# Mutational analysis of a nanobody against PhnA

The starting design is a 119-residue nanobody (VHH) that sits against a largely helical surface near the C-terminus of its target, the PhnA protein from Oceanospirillaceae. All structures and binding outcomes described here are computed predictions rather than measurements.

Target sequence: MSRSHAHHQERTSGLSIFGKDLVRRSGAHCELCDAHRVALHIYEVPPAPKLPDLNDCLMLCDLCLDQIERPKRRDNNHWRCLNHAIWSDVPVVKMLAIAMLQQVAEEEPWALALFEQVYLTDDELRWQAQITLP

Starting design: QVQLVESGGGLVQPGGSLRLSCAASGRTFRIFGMNWVRQPPGKGLEWVSGISFDGRLTTYADSVEGRFTIIRDNDKKMVYLQMTSLKTEDTAVYYCARTYSLAGELMYEGQGTQVTVSS

The two are predicted to dock like this:
């Protein structure tokens, strides 16, 4: 029990170390929908590595988190932000945006058409194959 | 919804070859990765091979690497498994499956195709 709690505390502390860099990179905006002046959270794109890595993390607002974690409550109009997010220069933002676009594309022809414009490098393709969203 | 129909199985001797086919439907086939999984008699499902949505990345279970080749044709909505150097351990029902929602979980909907490798 105490070692399980210590392990969780170490993970949380590792992620919080990234907070300064993530705020700077994001400009205090949600990195998917660009919302500002909202609460932001450090999101670790699944699957979580053994040791936290800044390159797997981004800043998300509550709405984006809810839309990712509750796919049955998905509002596809919210995900129109993917028209911009899939072109992000920040690798983890691009990869998460593409993963969400694939899910939205099951229901929305606009998202399917957008996905067909995407080119992934070989490394990005390997990353895309490993992402495990709900 | 994607529908998947497997075919090409049969009875073959050890060392023989077979080519399995998977015919898919649905407008989203070309944007998802595809896999072959198999169920040996009296055992659970085991993953055999995977291929990315655009065909550039292929992966294989250690037990089949070097003997099996996965191929896809997005224009025809087909996935194939070319099997060579077959062993009795390859006896199973083979299913093609789409990777579900990028979570790594496999979703299959077909009846499968029986491969029996015996003397």
């Amino acid at each position: 029990m105490s070692r399980s709690h210590a392990h969780h505390q170490e993970r949380t502390s590792g992620l919080s170390i990234f907070g300064k860099d993530l705020v700077r990179r994001s400009g205090a905006h949600c990195e998917l929908c660009d919302a500002h002046r909202v609460a932001l959270h450090i999101y670790e794109v699944p699957p979580a590595p053994k040791l936290p890595d800044l390159n797997d993390c981004l800043m998300l607002c509550d709405l984006c988190l809810d839309q990712i974690e509750r796919p049955k409550r998905r509002d596809n109009n919210h995900w129109r932000c993917l028209n911009h997010a899939i072109w992000s220069d920040v690798p983890v933002v691009k990869m998460l945006a593409i993963a969400m676009l694939q899910q939205v594309a099951e229901e929305e022809p606009w998202a399917l058409a957008l996905f067909e414009q995407v080119y992934l490098t070989d490394d990005e393709l390997r990353w895309q194959a490993q992402i495990t969203l709900p | 919804q994607v529908q998947l129909v497997e075919s090409g199985g049969g009875l073959v001797q050890p060392g023989g070859s077979l080519r399995l086919s998977c015919a898919a439907s649905g407008r989203t086939f070309r944007i998802f990765g595809m896999n072959w999984v198999r169920q040996p008699p009296g055992k659970g499902l085991e993953w055999v091979s995977g291929i990315s949505f655009d065909g550039r990345l292929t992966t294989y279970a250690d037990s089949v690497e070097g003997r099996f080749t996965i191929i896809r044709d997005n224009d025809k909505k087909m996935v194939y498994l070319q099997m060579t150097s077959l062993k009795t351990e390859d006896t199973a029902v083979y299913y093609c499956a789409r990777t579900y929602s990028l979570a790594g979980e496999l979703m299959y909907e077909g009846q499968g195709t029986q491969v029996t490798v015996s003397s």

Numbering is sequential along each chain and follows no antibody scheme. Binder I31 and F53 cover a hydrophobic patch formed by target L112, F115, L120 and L125. Nearby, binder R56 and R98 form salt bridges with target D122 and E106, respectively. Each candidate is built from and compared with the current lead, which remains this design until a candidate improves on it. All mutations are in the binder.

## 1. T28N+I31E+L57W

Binder T28 grazes target A105 and E106, and binder L57 rests on target R126. Binder I31 lies against target L112 and F115, and its backbone hydrogen bonds to target Q102. The prediction for T28N+I31E+L57W is that binding deteriorates sharply. No reliable pose emerges. Placing a glutamate against hydrophobic residues is a plausible cause, although the mutations cannot be separated.

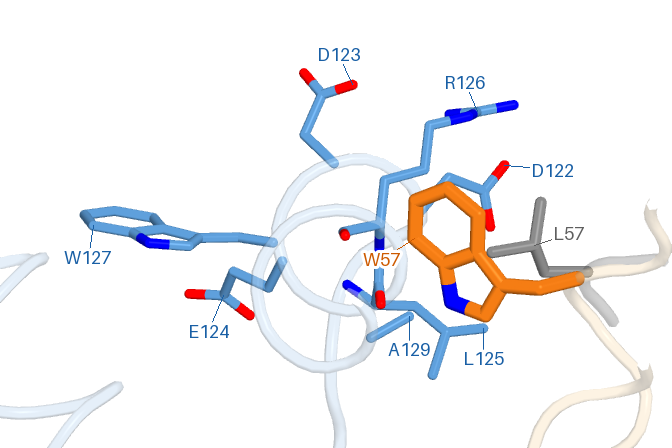
L57W overlaid on the earlier pose near target L125 and R126, with the old side chain gray, the new one orange and target residues blue. These views use one predicted model apiece and draw its polar contacts as dashes; some don't hold up in repeat predictions, and the text doesn't count them.

## 2. F32D+S52M+S101Y

Binder F32 contacts target Q102 and E106, binder S52 brushes target L125, and binder S101 has no stable partner. Modeling suggests that with these mutations the binder loses much of its affinity. Its placement becomes uncertain. An aspartate beside target E106 might be repelled, but either of the other mutations could contribute.

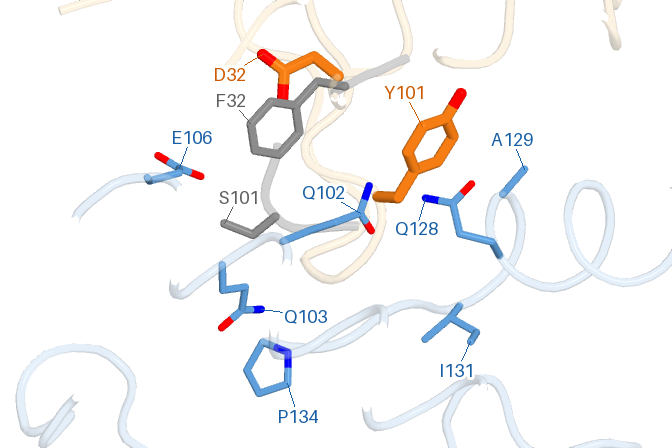
S101Y and F32D overlaid on the earlier pose, with target Q102, E106 and Q128.

## 3. I31S

This mutation replaces the isoleucine lying against target L112 and F115. As a variant of the current lead, I31S is predicted to be a far weaker binder. The complex has no dependable pose. Serine retains the backbone that bonds to target Q102, so the loss probably reflects the missing hydrophobic side chain.

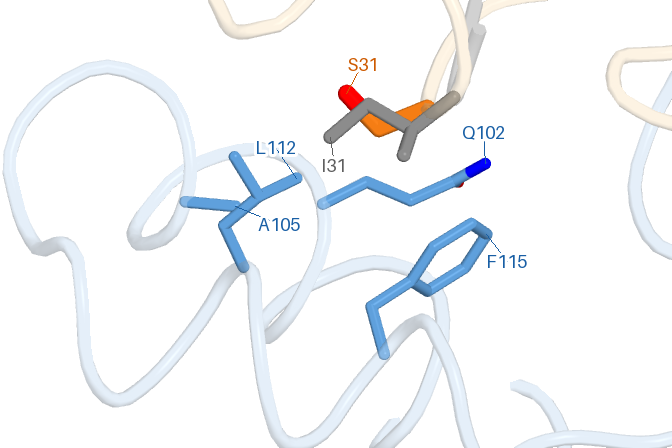
I31S beside target Q102, A105, L112 and F115.

## 4. F32H+R56I+A103V

Besides its salt bridge, binder R56 hydrogen bonds to target Y119 and the L120 backbone, and leans on target L125. Binder F32 meets target Q102 and E106, while binder A103 makes no lasting contact. The computed result is that binding deteriorates severely. No trustworthy pose is found. Isoleucine cannot supply arginine's polar interactions, which may explain part of the loss.

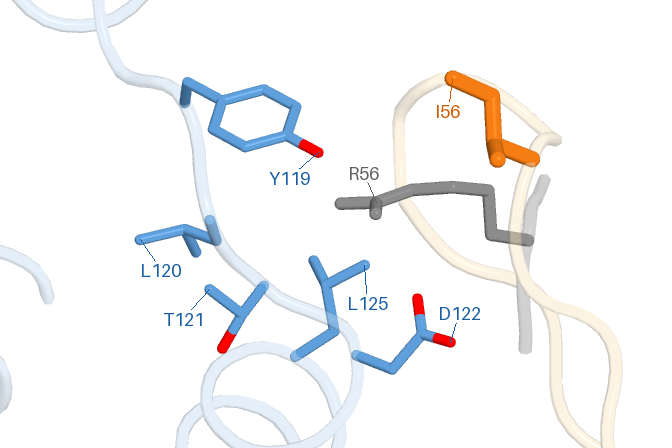
R56I with target Y119, L120, D122 and L125.

## 5. L102I

Binder L102 has no consistent contact with the target. Modeling suggests that upon L102I the binder roughly retains its affinity. The isoleucine is equally unengaged, which probably explains the tolerance, and it is not carried forward.

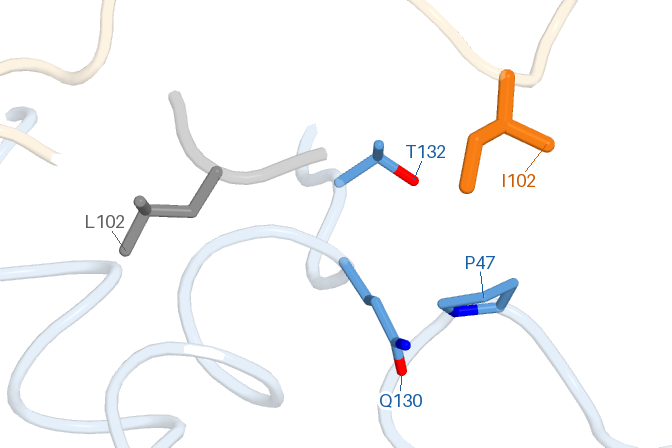
L102I near target P47, Q130 and T132, with the old binder overlaid on the new pose.

## 6. R27L+F32Y+S101N

Binder R27 rests on target L112, binder F32 lies on target Q102 and E106, and binder S101 lacks a steady partner. Relative to the current lead, this candidate is expected to bind far more weakly. It cannot be placed with confidence, so contacts do not reveal which mutation is responsible.

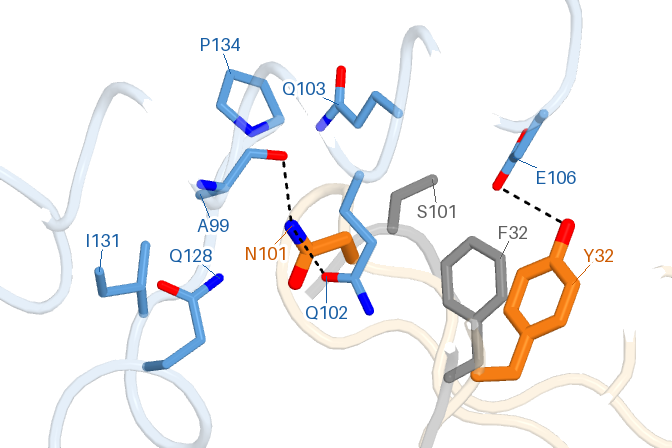
F32Y and S101N with target Q102, E106 and Q128.

## 7. T28K+R56W+L102Q

Binder T28 skims target A105 and E106, binder R56 bonds to target Y119, L120 and D122, and binder L102 is unengaged. The prediction here is a steep decline in binding. The pose is unresolved. Tryptophan cannot form a salt bridge with target D122, a likely cost that this combination does not isolate.

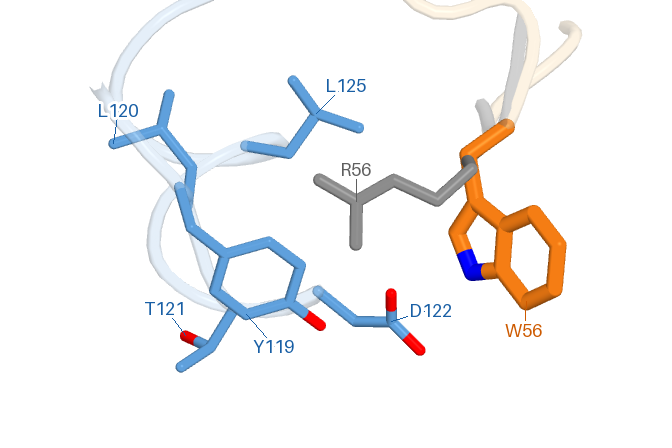
R56W overlaid on the earlier pose beside target Y119, L120 and D122.

## 8. R56K

Lysine replaces the arginine that engages target Y119, L120, D122 and L125. Modeling suggests that upon R56K the binder loses affinity. The lysine only brushes target Y119, L120 and L125, and the salt bridge and hydrogen bonds disappear. Positive charge alone seems insufficient: the site probably needs arginine's reach and its guanidinium group, which donates several hydrogen bonds at once.

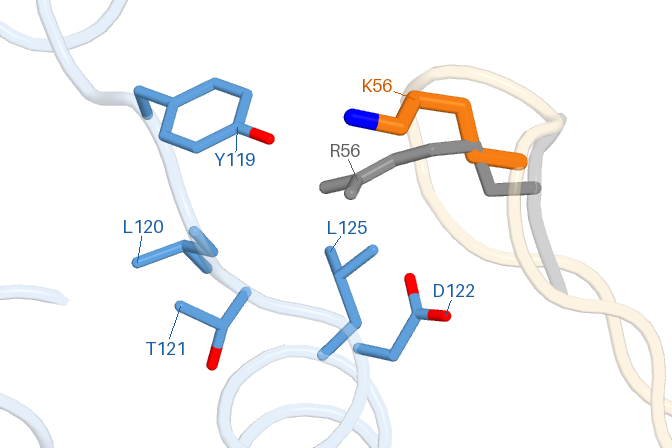
R56K with target Y119, L120, D122 and L125.

## 9. T28S+S52D+F53Y

Binder F53 nestles among target F115, L120 and L125. Binder T28 lightly touches target A105 and E106, as binder S52 does target L125. This variant of the current lead is predicted to be a much weaker binder. No convincing pose remains. A new carboxylate or hydroxyl near the hydrophobic patch could be costly to bury, though neither is tested alone.

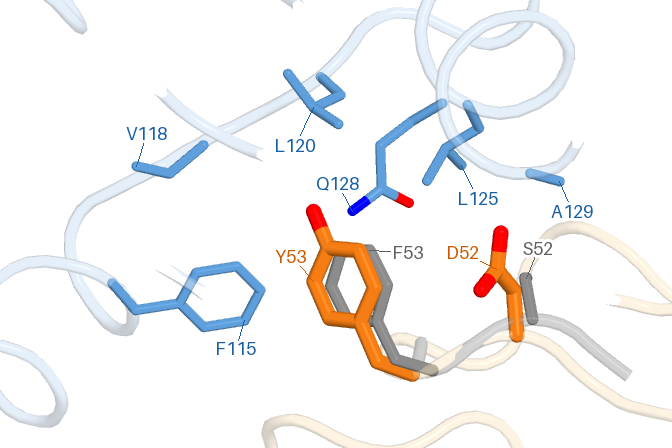
F53Y and S52D near target F115, L120, L125 and Q128.

## 10. S52H

Binder S52 makes glancing contact with target L125. The prediction for S52H is that binding improves, and this candidate replaces the starting design as the current lead.

The histidine fits against target L125, Q128 and A129 and hydrogen bonds to Q128. The pose also shifts: binder T28 settles on target E106, and binder I31 trades target L112 for packing against Q102 and A105. Both the longer side chain and this repositioning may contribute.

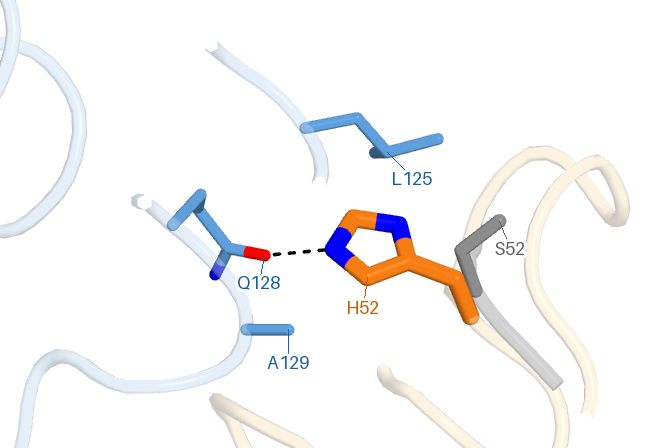
S52H beside target L125, Q128 and A129.

## 11. Y100Q

In the current lead, binder Y100 lies against target Q102 and Q103 and hydrogen bonds to target E106, while its backbone bonds to target Q102 and Q128. Modeling suggests that upon Y100Q the binder suffers a large loss of affinity.

The glutamine holds no stable contact. Binder I31 slips from target Q102 and E106 back to L112, and binder S101 loses its packing against target A129. The tyrosine therefore appears to stabilize the surrounding interface.

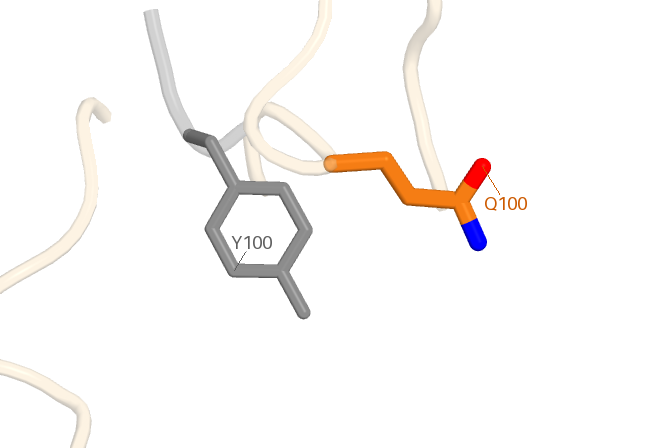
Y100Q, with the old binder overlaid on the new pose and no target residue close enough to draw.

## 12. L106P

Binder L106 has no persistent target contact. As a variant of the current lead, L106P is predicted to bind about equally well. Proline makes no steady contact either, and its backbone constraint seems tolerated. The current lead is unchanged.

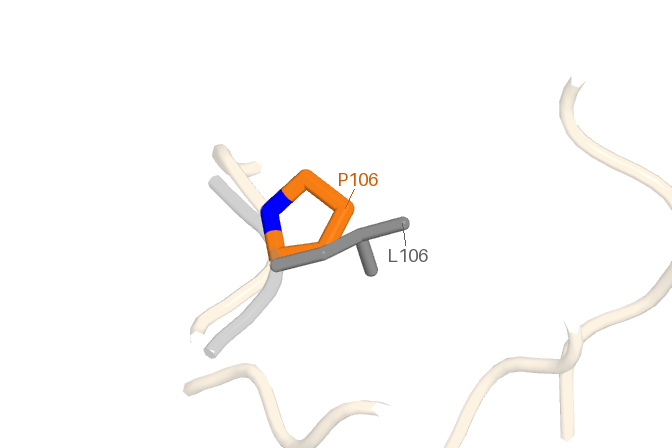
L106P, with no target residue close enough to draw.

## 13. F53W

Binder F53 now contacts target F115, L120, L125 and Q128. The computed result for F53W is that binding holds roughly steady, and the mutation is not kept.

Tryptophan retains target F115 and L120, and binder L57 gains contact with target L125. However, binder H52 disengages from target Q128, and binder R56 loses its hydrogen bond to target Y119. Hydrophobic packing may offset these polar losses.

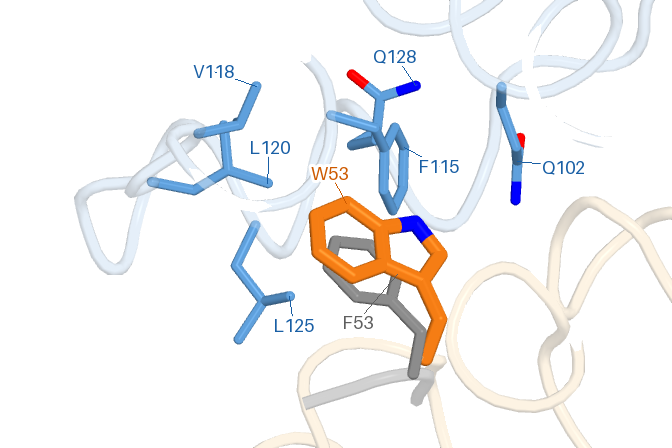
F53W among target F115, L120, L125 and Q128.

## 14. H52S+G104S+L106P

Binder H52 contacts target L125, Q128 and A129, with a hydrogen bond to Q128. Binder G104 grazes target T132, and binder L106 is unengaged. Modeling suggests that with these mutations the binder gains affinity, and all three pass into the current lead.

The restored binder S52 rests on target L125 alone, binder S104 hydrogen bonds to the backbone of target I131, and binder P106 remains unengaged. Target I131 lies in a loop, where backbone groups can be accessible to a small hydroxyl side chain. Since L106P alone is neutral, this bond is a plausible explanation, but G104S is not tested separately.

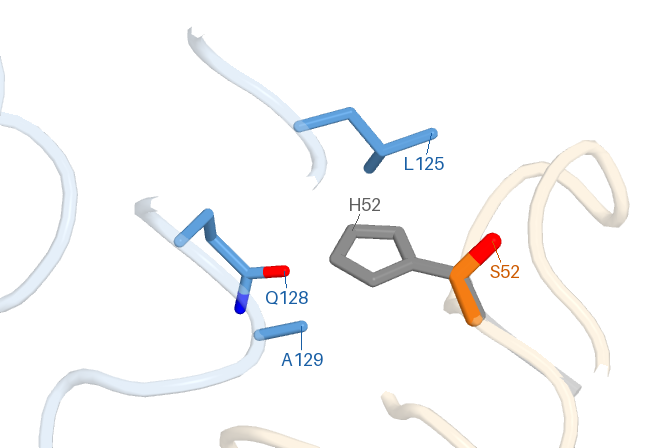
H52S beside target L125, Q128 and A129.

## 15. Y100V

Binder Y100 still engages target Q102, Q103, E106 and Q128. Compared with the current lead, Y100V is predicted to be a far weaker binder.

Valine finds no stable partner. Binder T28 and I31 lose packing against target E106 and Q102, respectively, and binder S104 loses its bond to target I131. Neither the polar nor the aliphatic replacement suffices, suggesting that the site depends on tyrosine's ring, its hydroxyl or both.

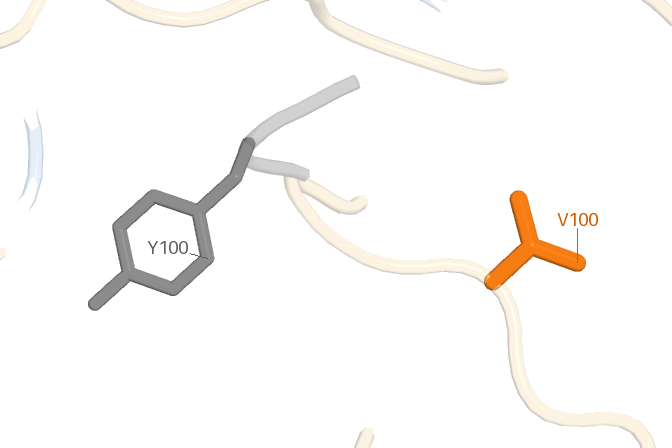
Y100V, with the old binder overlaid on the new pose and no target residue within drawing range.

## 16. S52N+F53W+A103T

Binder S52 rests on target L125, and binder F53 on target F115, L120, L125 and Q128. Binder A103 shares a backbone-to-backbone hydrogen bond with target A129 and contacts target Q130. The prediction for this combination is that binding deteriorates greatly.

Binder N52 only skims target L125, whereas binder W53 keeps its predecessor's partners and binder T103 adds bonds to the target backbone at A129 and Q130. Elsewhere, binder I31 and D54 lose packing against target Q102 and L125, respectively, and binder S104 releases target I131. These losses may outweigh the new bonds, although the contacts do not clearly explain so large a decline.

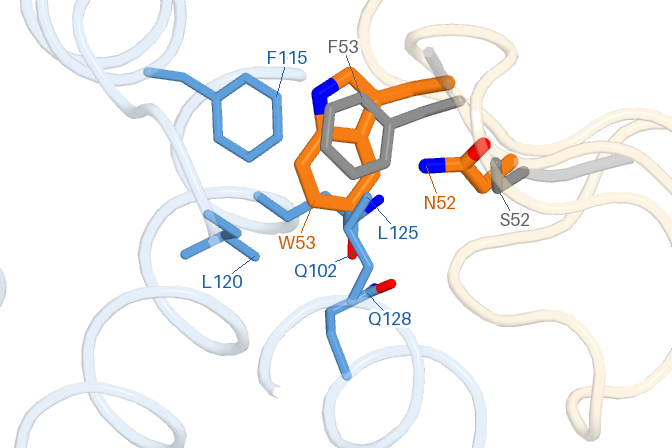
F53W and S52N with target F115, L120, L125 and Q128.

## The final design

The best design is candidate 14, which is predicted to bind far better than the start and has a confidently modeled interface. Because binder position 52 returns to serine, its net mutations are G104S+L106P.

Final design: QVQLVESGGGLVQPGGSLRLSCAASGRTFRIFGMNWVRQPPGKGLEWVSGISFDGRLTTYADSVEGRFTIIRDNDKKMVYLQMTSLKTEDTAVYYCARTYSLASEPMYEGQGTQVTVSS

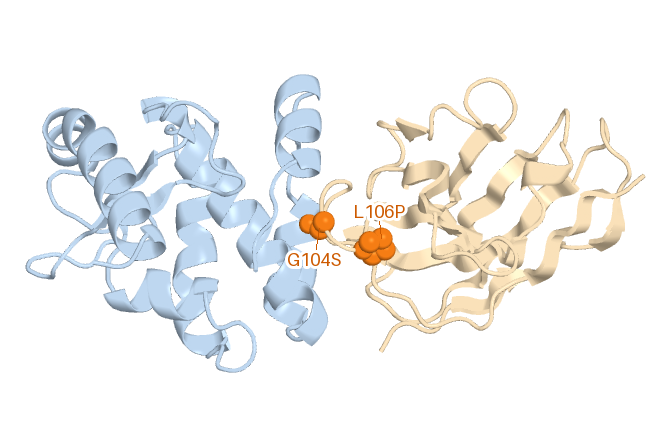
The final complex, with the target pale blue, the binder pale orange and the side chains of G104S and L106P as orange spheres.

## What the target wants from a binder

The predictions favor a hydrophobic side chain at binder position 31, against target A105 and F115, and an aromatic one at binder position 53, against target F115, L120 and L125. Phenylalanine serves there, and tryptophan alone brings no gain. They also favor arginine at binder position 56, for target D122 and the L120 backbone, and tyrosine at binder position 100, for target Q102, Q103 and E106. Binder F32 and R98 also meet target E106, although neither is mutated alone.

Binder residues 101 to 104 bond to the target backbone at A129 and I131, and serine appears well suited to binder position 104. Binder position 52 accommodates serine or histidine, and binder position 106 tolerates proline.

The predictions disfavor a small polar residue at binder position 31 and every tested replacement of binder R56 or Y100, even the charge-conserving R56K. Acidic side chains at binder positions 31, 32 and 52 also look unfavorable, though that evidence comes only from combined mutations.